# Nanobody variants against a DUF6922 domain-containing protein

The target was a DUF6922 domain-containing protein from Bacteroidota.

Target sequence: MHKGSHFIRSINPHLFWDVDISRLDAFRSRRLVIERVFSLGNTDEIRRVLKFYGKEEIIHILTNLNYLDKKTLNFAATLLHVPKEKFKCTIRKQSTPPHWDY

Starting nanobody, numbered sequentially along the chain: QVQLAESGGGLVQPGGSLRLSCSASGGISSPFEMGWYRQAPGKQRELVASIGWANDKFTNYADSVKGRFTISRDNVEKRVYLEMNNLKPEDTAVYYCNALEDETDYWGQGTQVTVSS

The predicted pose of the binder on its target:
């Protein structure tokens, strides 16, 4: 049994509507799991993700995504105590102006 | 453009050792992980080993290489290594360096490893 099988089963499967959750691997799928839980998960799921992956790995993944919606970016930056300027998604192409819907 | 360059392949006798190296250039700065895959003639490409870029606890090995192969990284030089010991004929394959950045996999050109008596 992989170390992460128990962890994956502890997360609400509705967060992963577009994939076969039985094929998720906690290590190889961590980009998807971390991003999805930070975007759509509840407080308990976020706490579980932080405990399982650790703050350092979560910061590394989230700051190096090409895209992260503004609400999730603001939440992650605040929760993890990381300046928004460190998030790669804030440095997207200059030919695509930012959209301020908030 | 991201470029991955492998080196260190070659011909070796069973029981021998090789060290593969892969360097990344061309704009990749903080991948999520790097690793090695291999493909033997007539077979599917398979994971050999991968290592997380920020945290070593995300290291994976294929069952067939556990205890014989060791993956490591040098974040400053943007290199990943594969130490291959006690090589067997079934390890014969083209070995490809891989880097994952966000959702994009980057691949090297491959290096041939041949284990033959």
């Amino acid at each position: 049994m992989h170390k992460g099988s128990h962890f994956i089963r502890s997360i609400n499967p509705h967060l992963f509507w577009d994939v076969d959750i039985s094929r998720l691997d906690a290590f190889r799928s961590r980009r998807l799991v971390i991003e999805r839980v930070f975007s759509l998960g509840n407080t308990d799921e976020i706490r579980r993700v932080l405990k399982f992956y650790g703050k350092e790995e979560i910061i590394h993944i989230l700051t190096n995504l090409n895209y992260l919606d503004k609400k999730t970016l603001n939440f992650a930056a605040t929760l993890l105590h990381v300046p928004k300027e460190k998030f790669k998604c804030t440095i997207r192409k200059q030919s695509t102006p930012p959209h301020w819907d908030y | 453009q991201v470029q991955l360059a492998e080196s260190g392949g070659g011909l070796v006798q069973p029981g021998g050792s090789l060290r593969l190296s892969c360097s990344a250039s061309g704009g990749i700065s903080s991948p999520f992980e790097m690793g090695w895959y291999r493909q033997a003639p007539g077979k599917q490409r398979e994971l050999v080993a991968s290592i997380g870029w920020a945290n070593d606890k995300f290291t994976n090995y294929a069952d067939s290489v556990k205890g014989r192969f060791t993956i490591s990284r040098d974040n400053v030089e943007k290199r990943v290594y594969l130490e291959m010991n006690n090589l067997k004929p079934e390890d014969t394959a083209v070995y490809y360096c891989n880097a994952l950045e966000d959702e994009t996999d980057y691949w090297g050109q491959g290096t041939q490893v041949t284990v033959s008596s």

All structures and binding effects described here were computed, and none was measured.

## S30->N/F58->L/E101->N

Predicted binding was improved by S30->N/F58->L/E101->N, one change in each of the binder's CDR loops. In CDR1, N30 lay against target H60 and N64, which serine had only grazed, and hydrogen-bonded to N64. In CDR2, L58 kept the phenylalanine's contacts with target F27, Y53 and E57 but lost R30. In CDR3, N101 gave up a salt bridge to target K88. No single change could be credited, and all three were carried into the template, the best design so far.

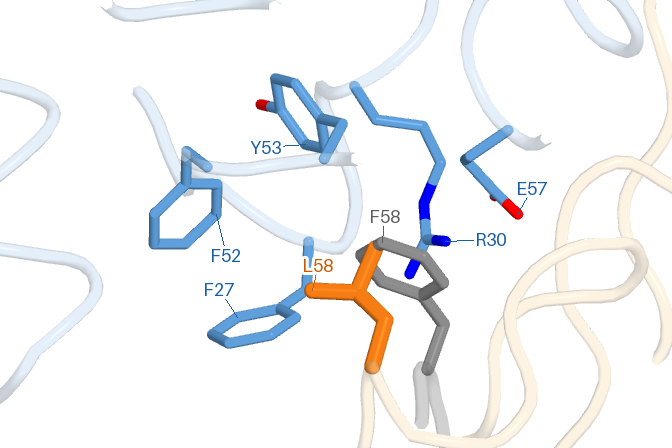
F58->L near target F27, R30, Y53 and E57, with the old side chain gray, the new one orange and target residues blue. Dashes in these pictures mark polar contacts in a single prediction; the discussion ignores those that don't recur across predictions.

## G52->H/W53->Y

The CDR2 pair G52->H/W53->Y brought a large predicted loss, and the mutant could not be placed reliably on the target. In the template, G52 sat near target R30 and E57, while W53 rested on target H60. Histidine may have needed more room than the glycine site offered.

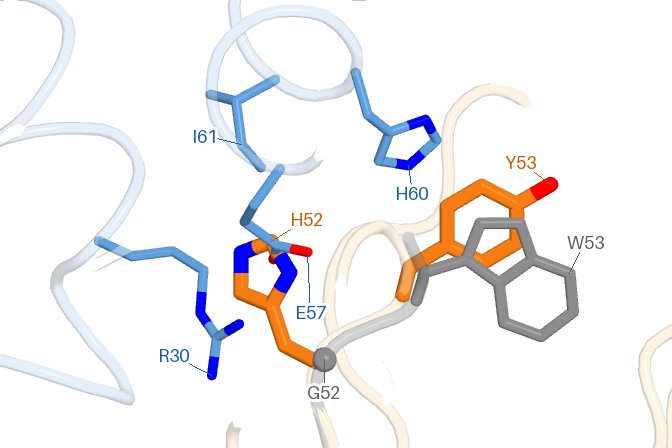
G52->H/W53->Y laid onto the template's pose, near target R30, E57 and H60.

## E33->V/W53->H/E103->H

Predicted affinity decreased sharply with E33->V/W53->H/E103->H, and no dependable complex emerged. Binder E33, in CDR1, had formed salt bridges with target R28 and R30, which valine cannot do. The mutant also shrank the ring facing target H60 and replaced a CDR3 hydrogen-bond partner of target N66, so the cause remained open.

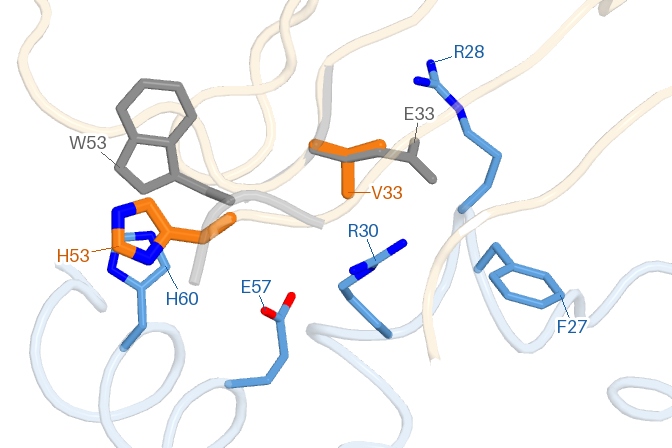
E33->V/W53->H laid onto the template's pose, near target R28, R30 and H60.

## E33->Y/D102->H

With E33->Y/D102->H, predicted binding was essentially unchanged, and the template was kept. Binder Y33 lay against target F27 and R28, while H102 in CDR3 contacted target R31, I61, N64 and L65. Both positions lost their salt bridges to the target's arginines, but the packing of the new rings may have compensated.

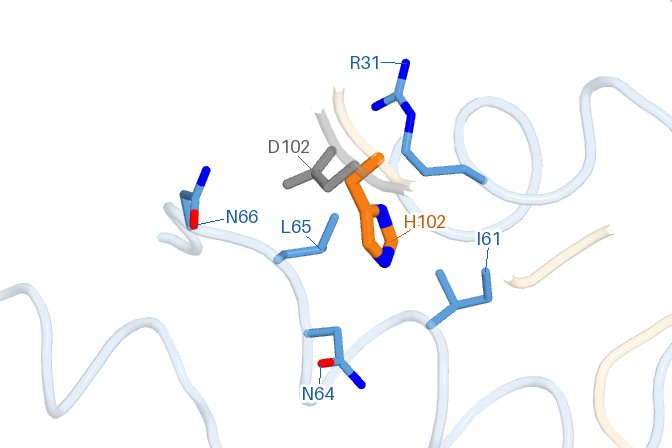
D102->H among target R31, I61, N64, L65 and N66.

## N30->T/G52->A

The mutant N30->T/G52->A was expected to be a stronger binder and became the template. Binder T30 lost the hydrogen bond to target N64, and A52 only brushed target F27, R30 and E57. Nearby, binder E33 and S50 gained contact with target F27, although E33 lost its salt bridge to target R28. These mixed shifts did not clearly explain the gain.

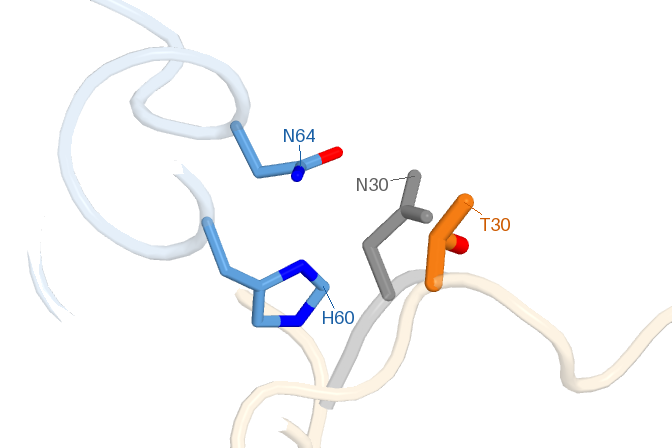
N30->T beside target H60 and N64.

## I51->W/A54->R

In CDR2, I51->W/A54->R was expected to hurt greatly, and left the binding orientation uncertain. Binder A54 had fitted against target E57 and H60, with its backbone hydrogen-bonded to E57, whereas I51 had hardly reached target F27. Either bulky replacement could have distorted this close approach.

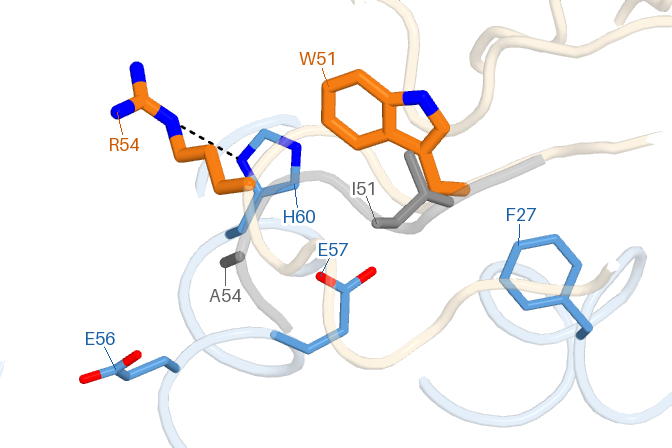
I51->W/A54->R with target F27, E56, E57 and H60.

## E33->R/E103->D

A large predicted loss followed E33->R/E103->D, with no trustworthy placement of the binder. Its E33 had paired with target R30, and its E103 with target R92. Arginine at 33 probably set like charges together, while the shorter aspartate may have fallen short of its partner.

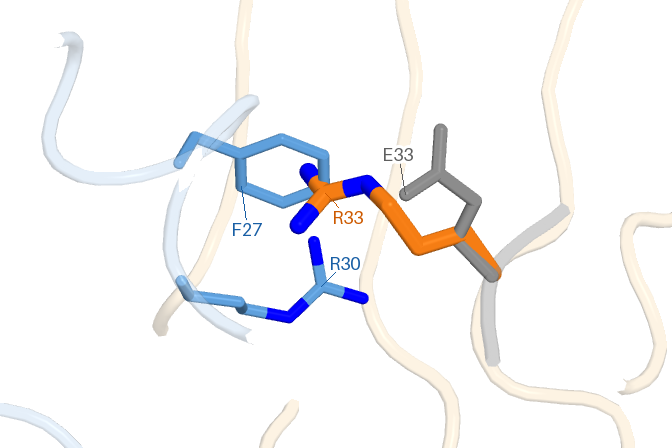
E33->R laid onto the template's pose, beside target F27 and R30.

## F32->N/E33->D

Predicted binding was greatly reduced by F32->N/E33->D in CDR1. Binder D33 preserved both the contact with target F27 and the salt bridge to target R30. Binder N32 kept the backbone hydrogen bond to R30 but lost the phenyl ring's packing against target R31, I61 and N64. The missing ring was therefore the likelier cause.

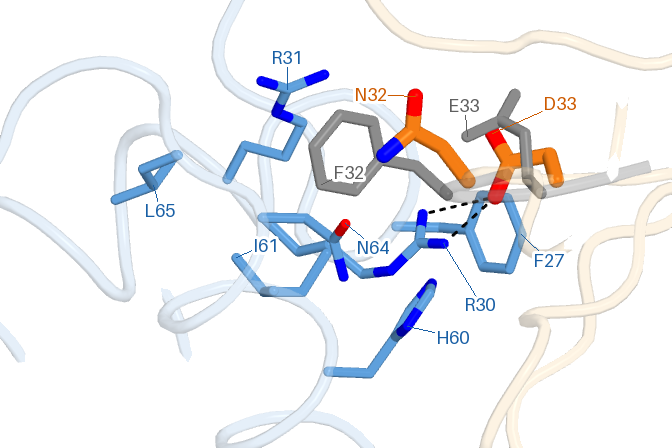
F32->N/E33->D with target F27, R30, R31, I61 and N64.

## F32->Q/A52->I/L100->H

The mutant F32->Q/A52->I/L100->H was expected to be a far weaker binder, and its position on the target was unresolved. It removed the same ring, added branched bulk near target F27, R30 and E57, and altered a CDR3 residue that had skimmed target R31. Lost packing and crowding were both plausible.

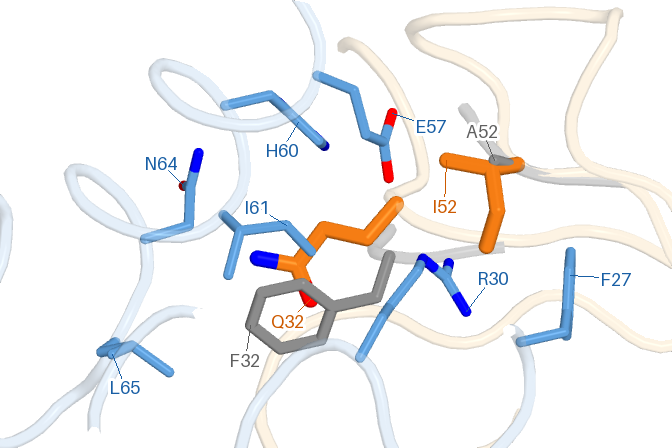
F32->Q/A52->I laid onto the template's pose, near target F27, R30, E57 and I61.

## T30->R/P31->L

The CDR1 changes T30->R/P31->L left predicted affinity about level and were not adopted. Binder R30 hydrogen-bonded to target N64 and reached target K88, where threonine had made only glancing contacts. Binder L31 retained proline's backbone hydrogen bond to target H60. The added contacts may have been offset by the cost of holding a flexible, positive side chain near a lysine.

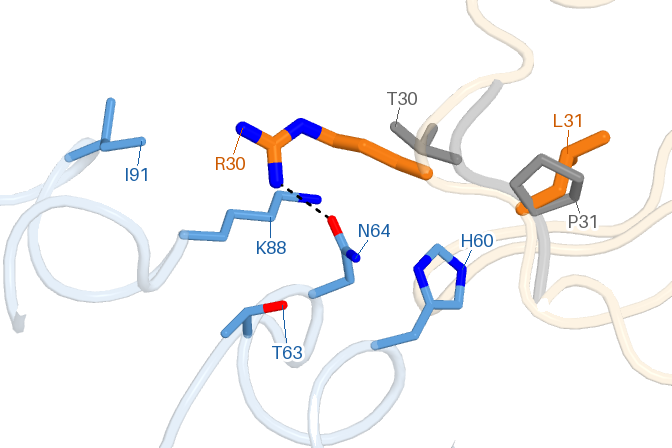
T30->R/P31->L with target H60, N64 and K88.

## W53->K/D102->Q

Predicted affinity decreased steeply for W53->K/D102->Q, which gave no credible complex. In the template, W53 had leaned on target H60, and D102 had hydrogen-bonded to the backbone and side chain of target N66. Losing the ring, or making the binder more positive near an arginine-rich surface, could have been responsible.

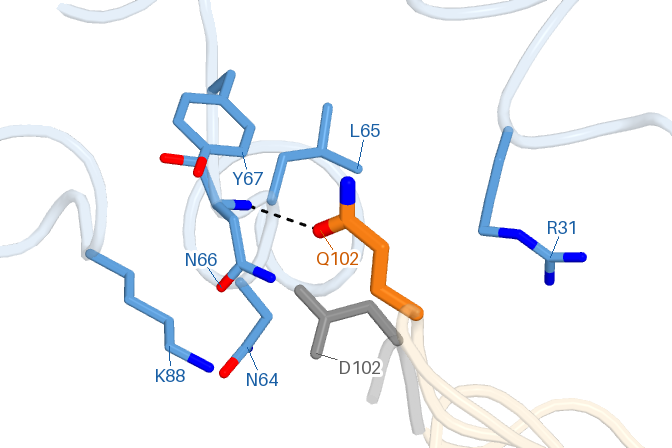
D102->Q near target R31, L65, N66 and K88.

## P31->L/W53->Y

Combining P31->L with W53->Y gave a predicted gain and a new template. Both binder positions kept their contacts with target H60, through the backbone of L31 and the ring of Y53. Elsewhere, binder F32 and D102 gained packing with target L65, and E103 with target N66, suggesting a subtly better fit. Neither change was tested alone, but the tolerance for tyrosine pointed to H52 as the earlier problem in G52->H/W53->Y.

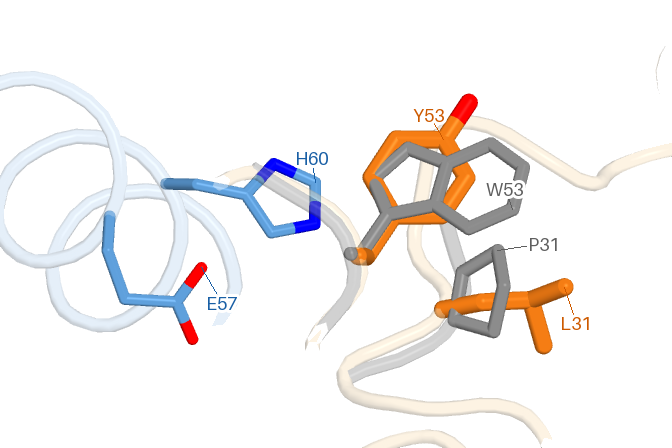
P31->L/W53->Y beside target E57 and H60.

## E33->Y/I51->L

The pair E33->Y/I51->L was expected to hurt severely, and no binding mode was well defined. It removed the charge that paired with target R30 and reshaped a CDR2 residue at the edge of target F27. Since Y33 had been tolerated alongside H102 in an earlier template, the lost salt bridge alone was an incomplete explanation.

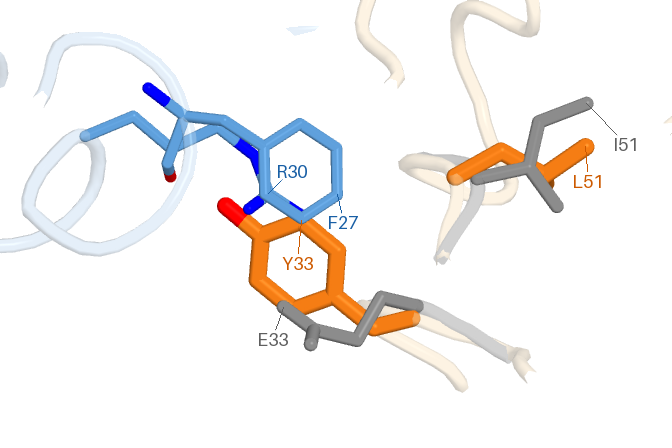
E33->Y/I51->L laid onto the template's pose, beside target F27 and R30.

## F32->D/L58->F

With F32->D/L58->F, predicted binding was much reduced and the complex was poorly determined. Binder F58 had been accommodated against target F27 and Y53 in the starting design. Suspicion thus fell on D32, which put a charge where the ring had met target R31, N64 and the nonpolar I61 and L65.

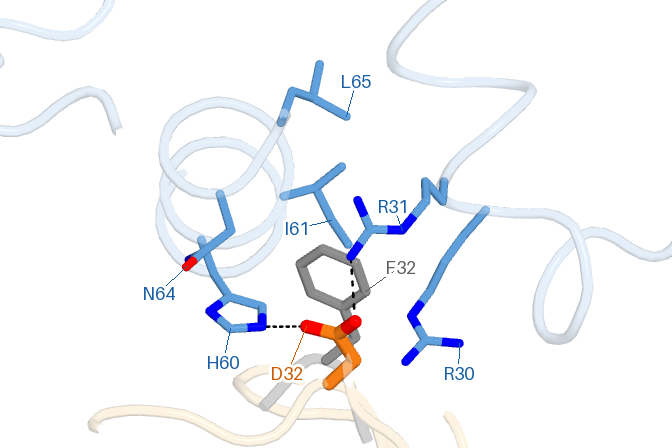
F32->D among target R31, I61, N64 and L65.

## F32->E/A54->R

F32->E/A54->R produced a large predicted loss, without a reliable bound structure. Glutamate was presumably a poor substitute for the ring beside target I61 and L65. Arginine, despite the nearby target acids E56 and E57, may have been too large for the alanine site.

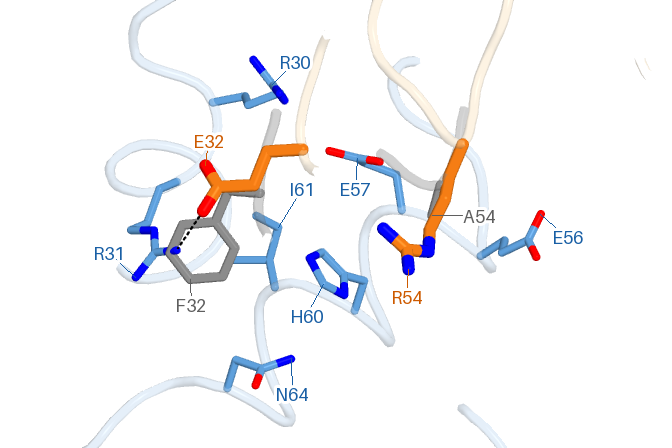
F32->E/A54->R with target R31, E56, E57, H60 and I61.

## Y53->D/A54->K

The CDR2 mutant Y53->D/A54->K was expected to be a much weaker binder and found no convincing orientation. Both original residues had rested against target H60, and A54 also against target E57. Two charged side chains probably could not reproduce that snug fit.

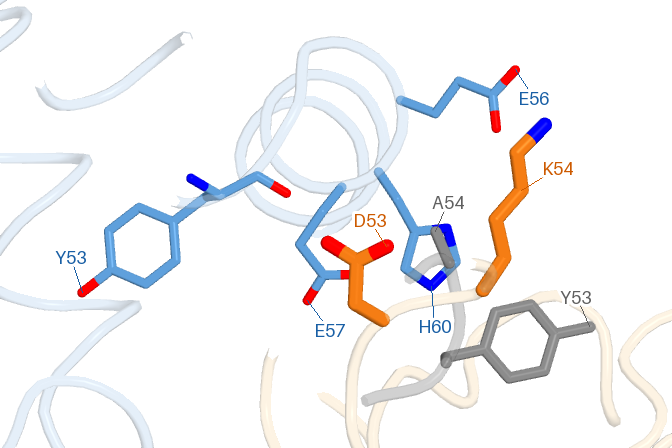
Binder Y53->D/A54->K laid onto the template's pose, near target E56, E57 and H60.

## L31->Q/D102->E

Predicted affinity decreased greatly with L31->Q/D102->E. Binder Q31 lost the backbone hydrogen bond to target H60. The longer E102 kept the salt bridge to target R31 but exchanged contacts with target L65 and N66 for N64. Binder F32 also lost its hold on target R30, I61 and N64, suggesting that the interface had shifted as a whole.

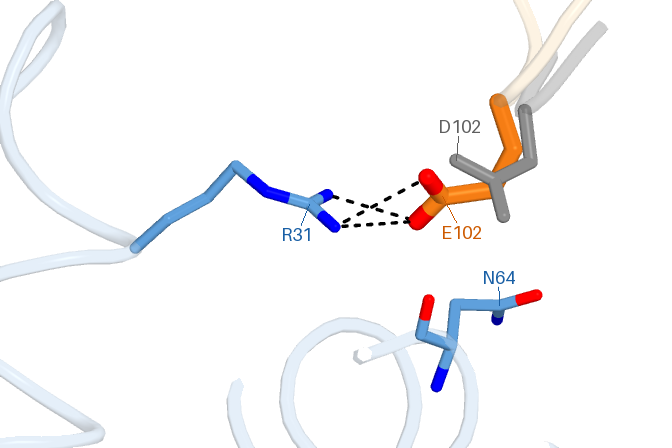
D102->E near target R31 and N64, with the template laid onto the mutant's pose.

## The final design and what the predictions favored

The best design was the template established by P31->L/W53->Y. It differed from the start by S30->T/P31->L/G52->A/W53->Y/F58->L/E101->N and was expected to be a far stronger binder, although its modelled interface was only moderately certain.

Final sequence: QVQLAESGGGLVQPGGSLRLSCSASGGISTLFEMGWYRQAPGKQRELVASIAYANDKLTNYADSVKGRFTISRDNVEKRVYLEMNNLKPEDTAVYYCNALNDETDYWGQGTQVTVSS

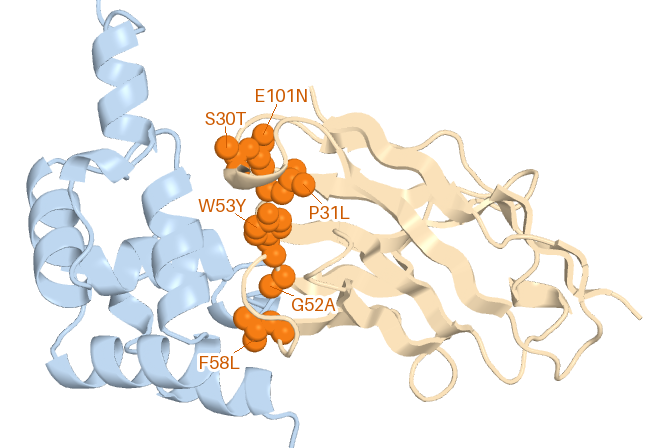
The final complex, with the target pale blue, the binder pale orange and side chains that differ from the start as orange spheres.

The predictions favored a binder with phenylalanine at 32, set against target R31, I61, N64 and L65. In CDR2, they favored small residues at 52 and 54, an aromatic ring at 53 against target H60, and leucine at 58 against target F27, Y53 and E57. Around this packing, binder E33, D102 and E103 paired with target R30, R31 and R92, respectively, although rings at 33 and 102 were tolerated together. Binder position 30 accepted varied side chains, and either proline or leucine at 31 preserved the backbone bond to target H60.

The features to avoid in the binder, each inferred from combined changes, were polar or charged residues at 32, bulk at 52 or 54, charge at 53 and a positive side chain at 33.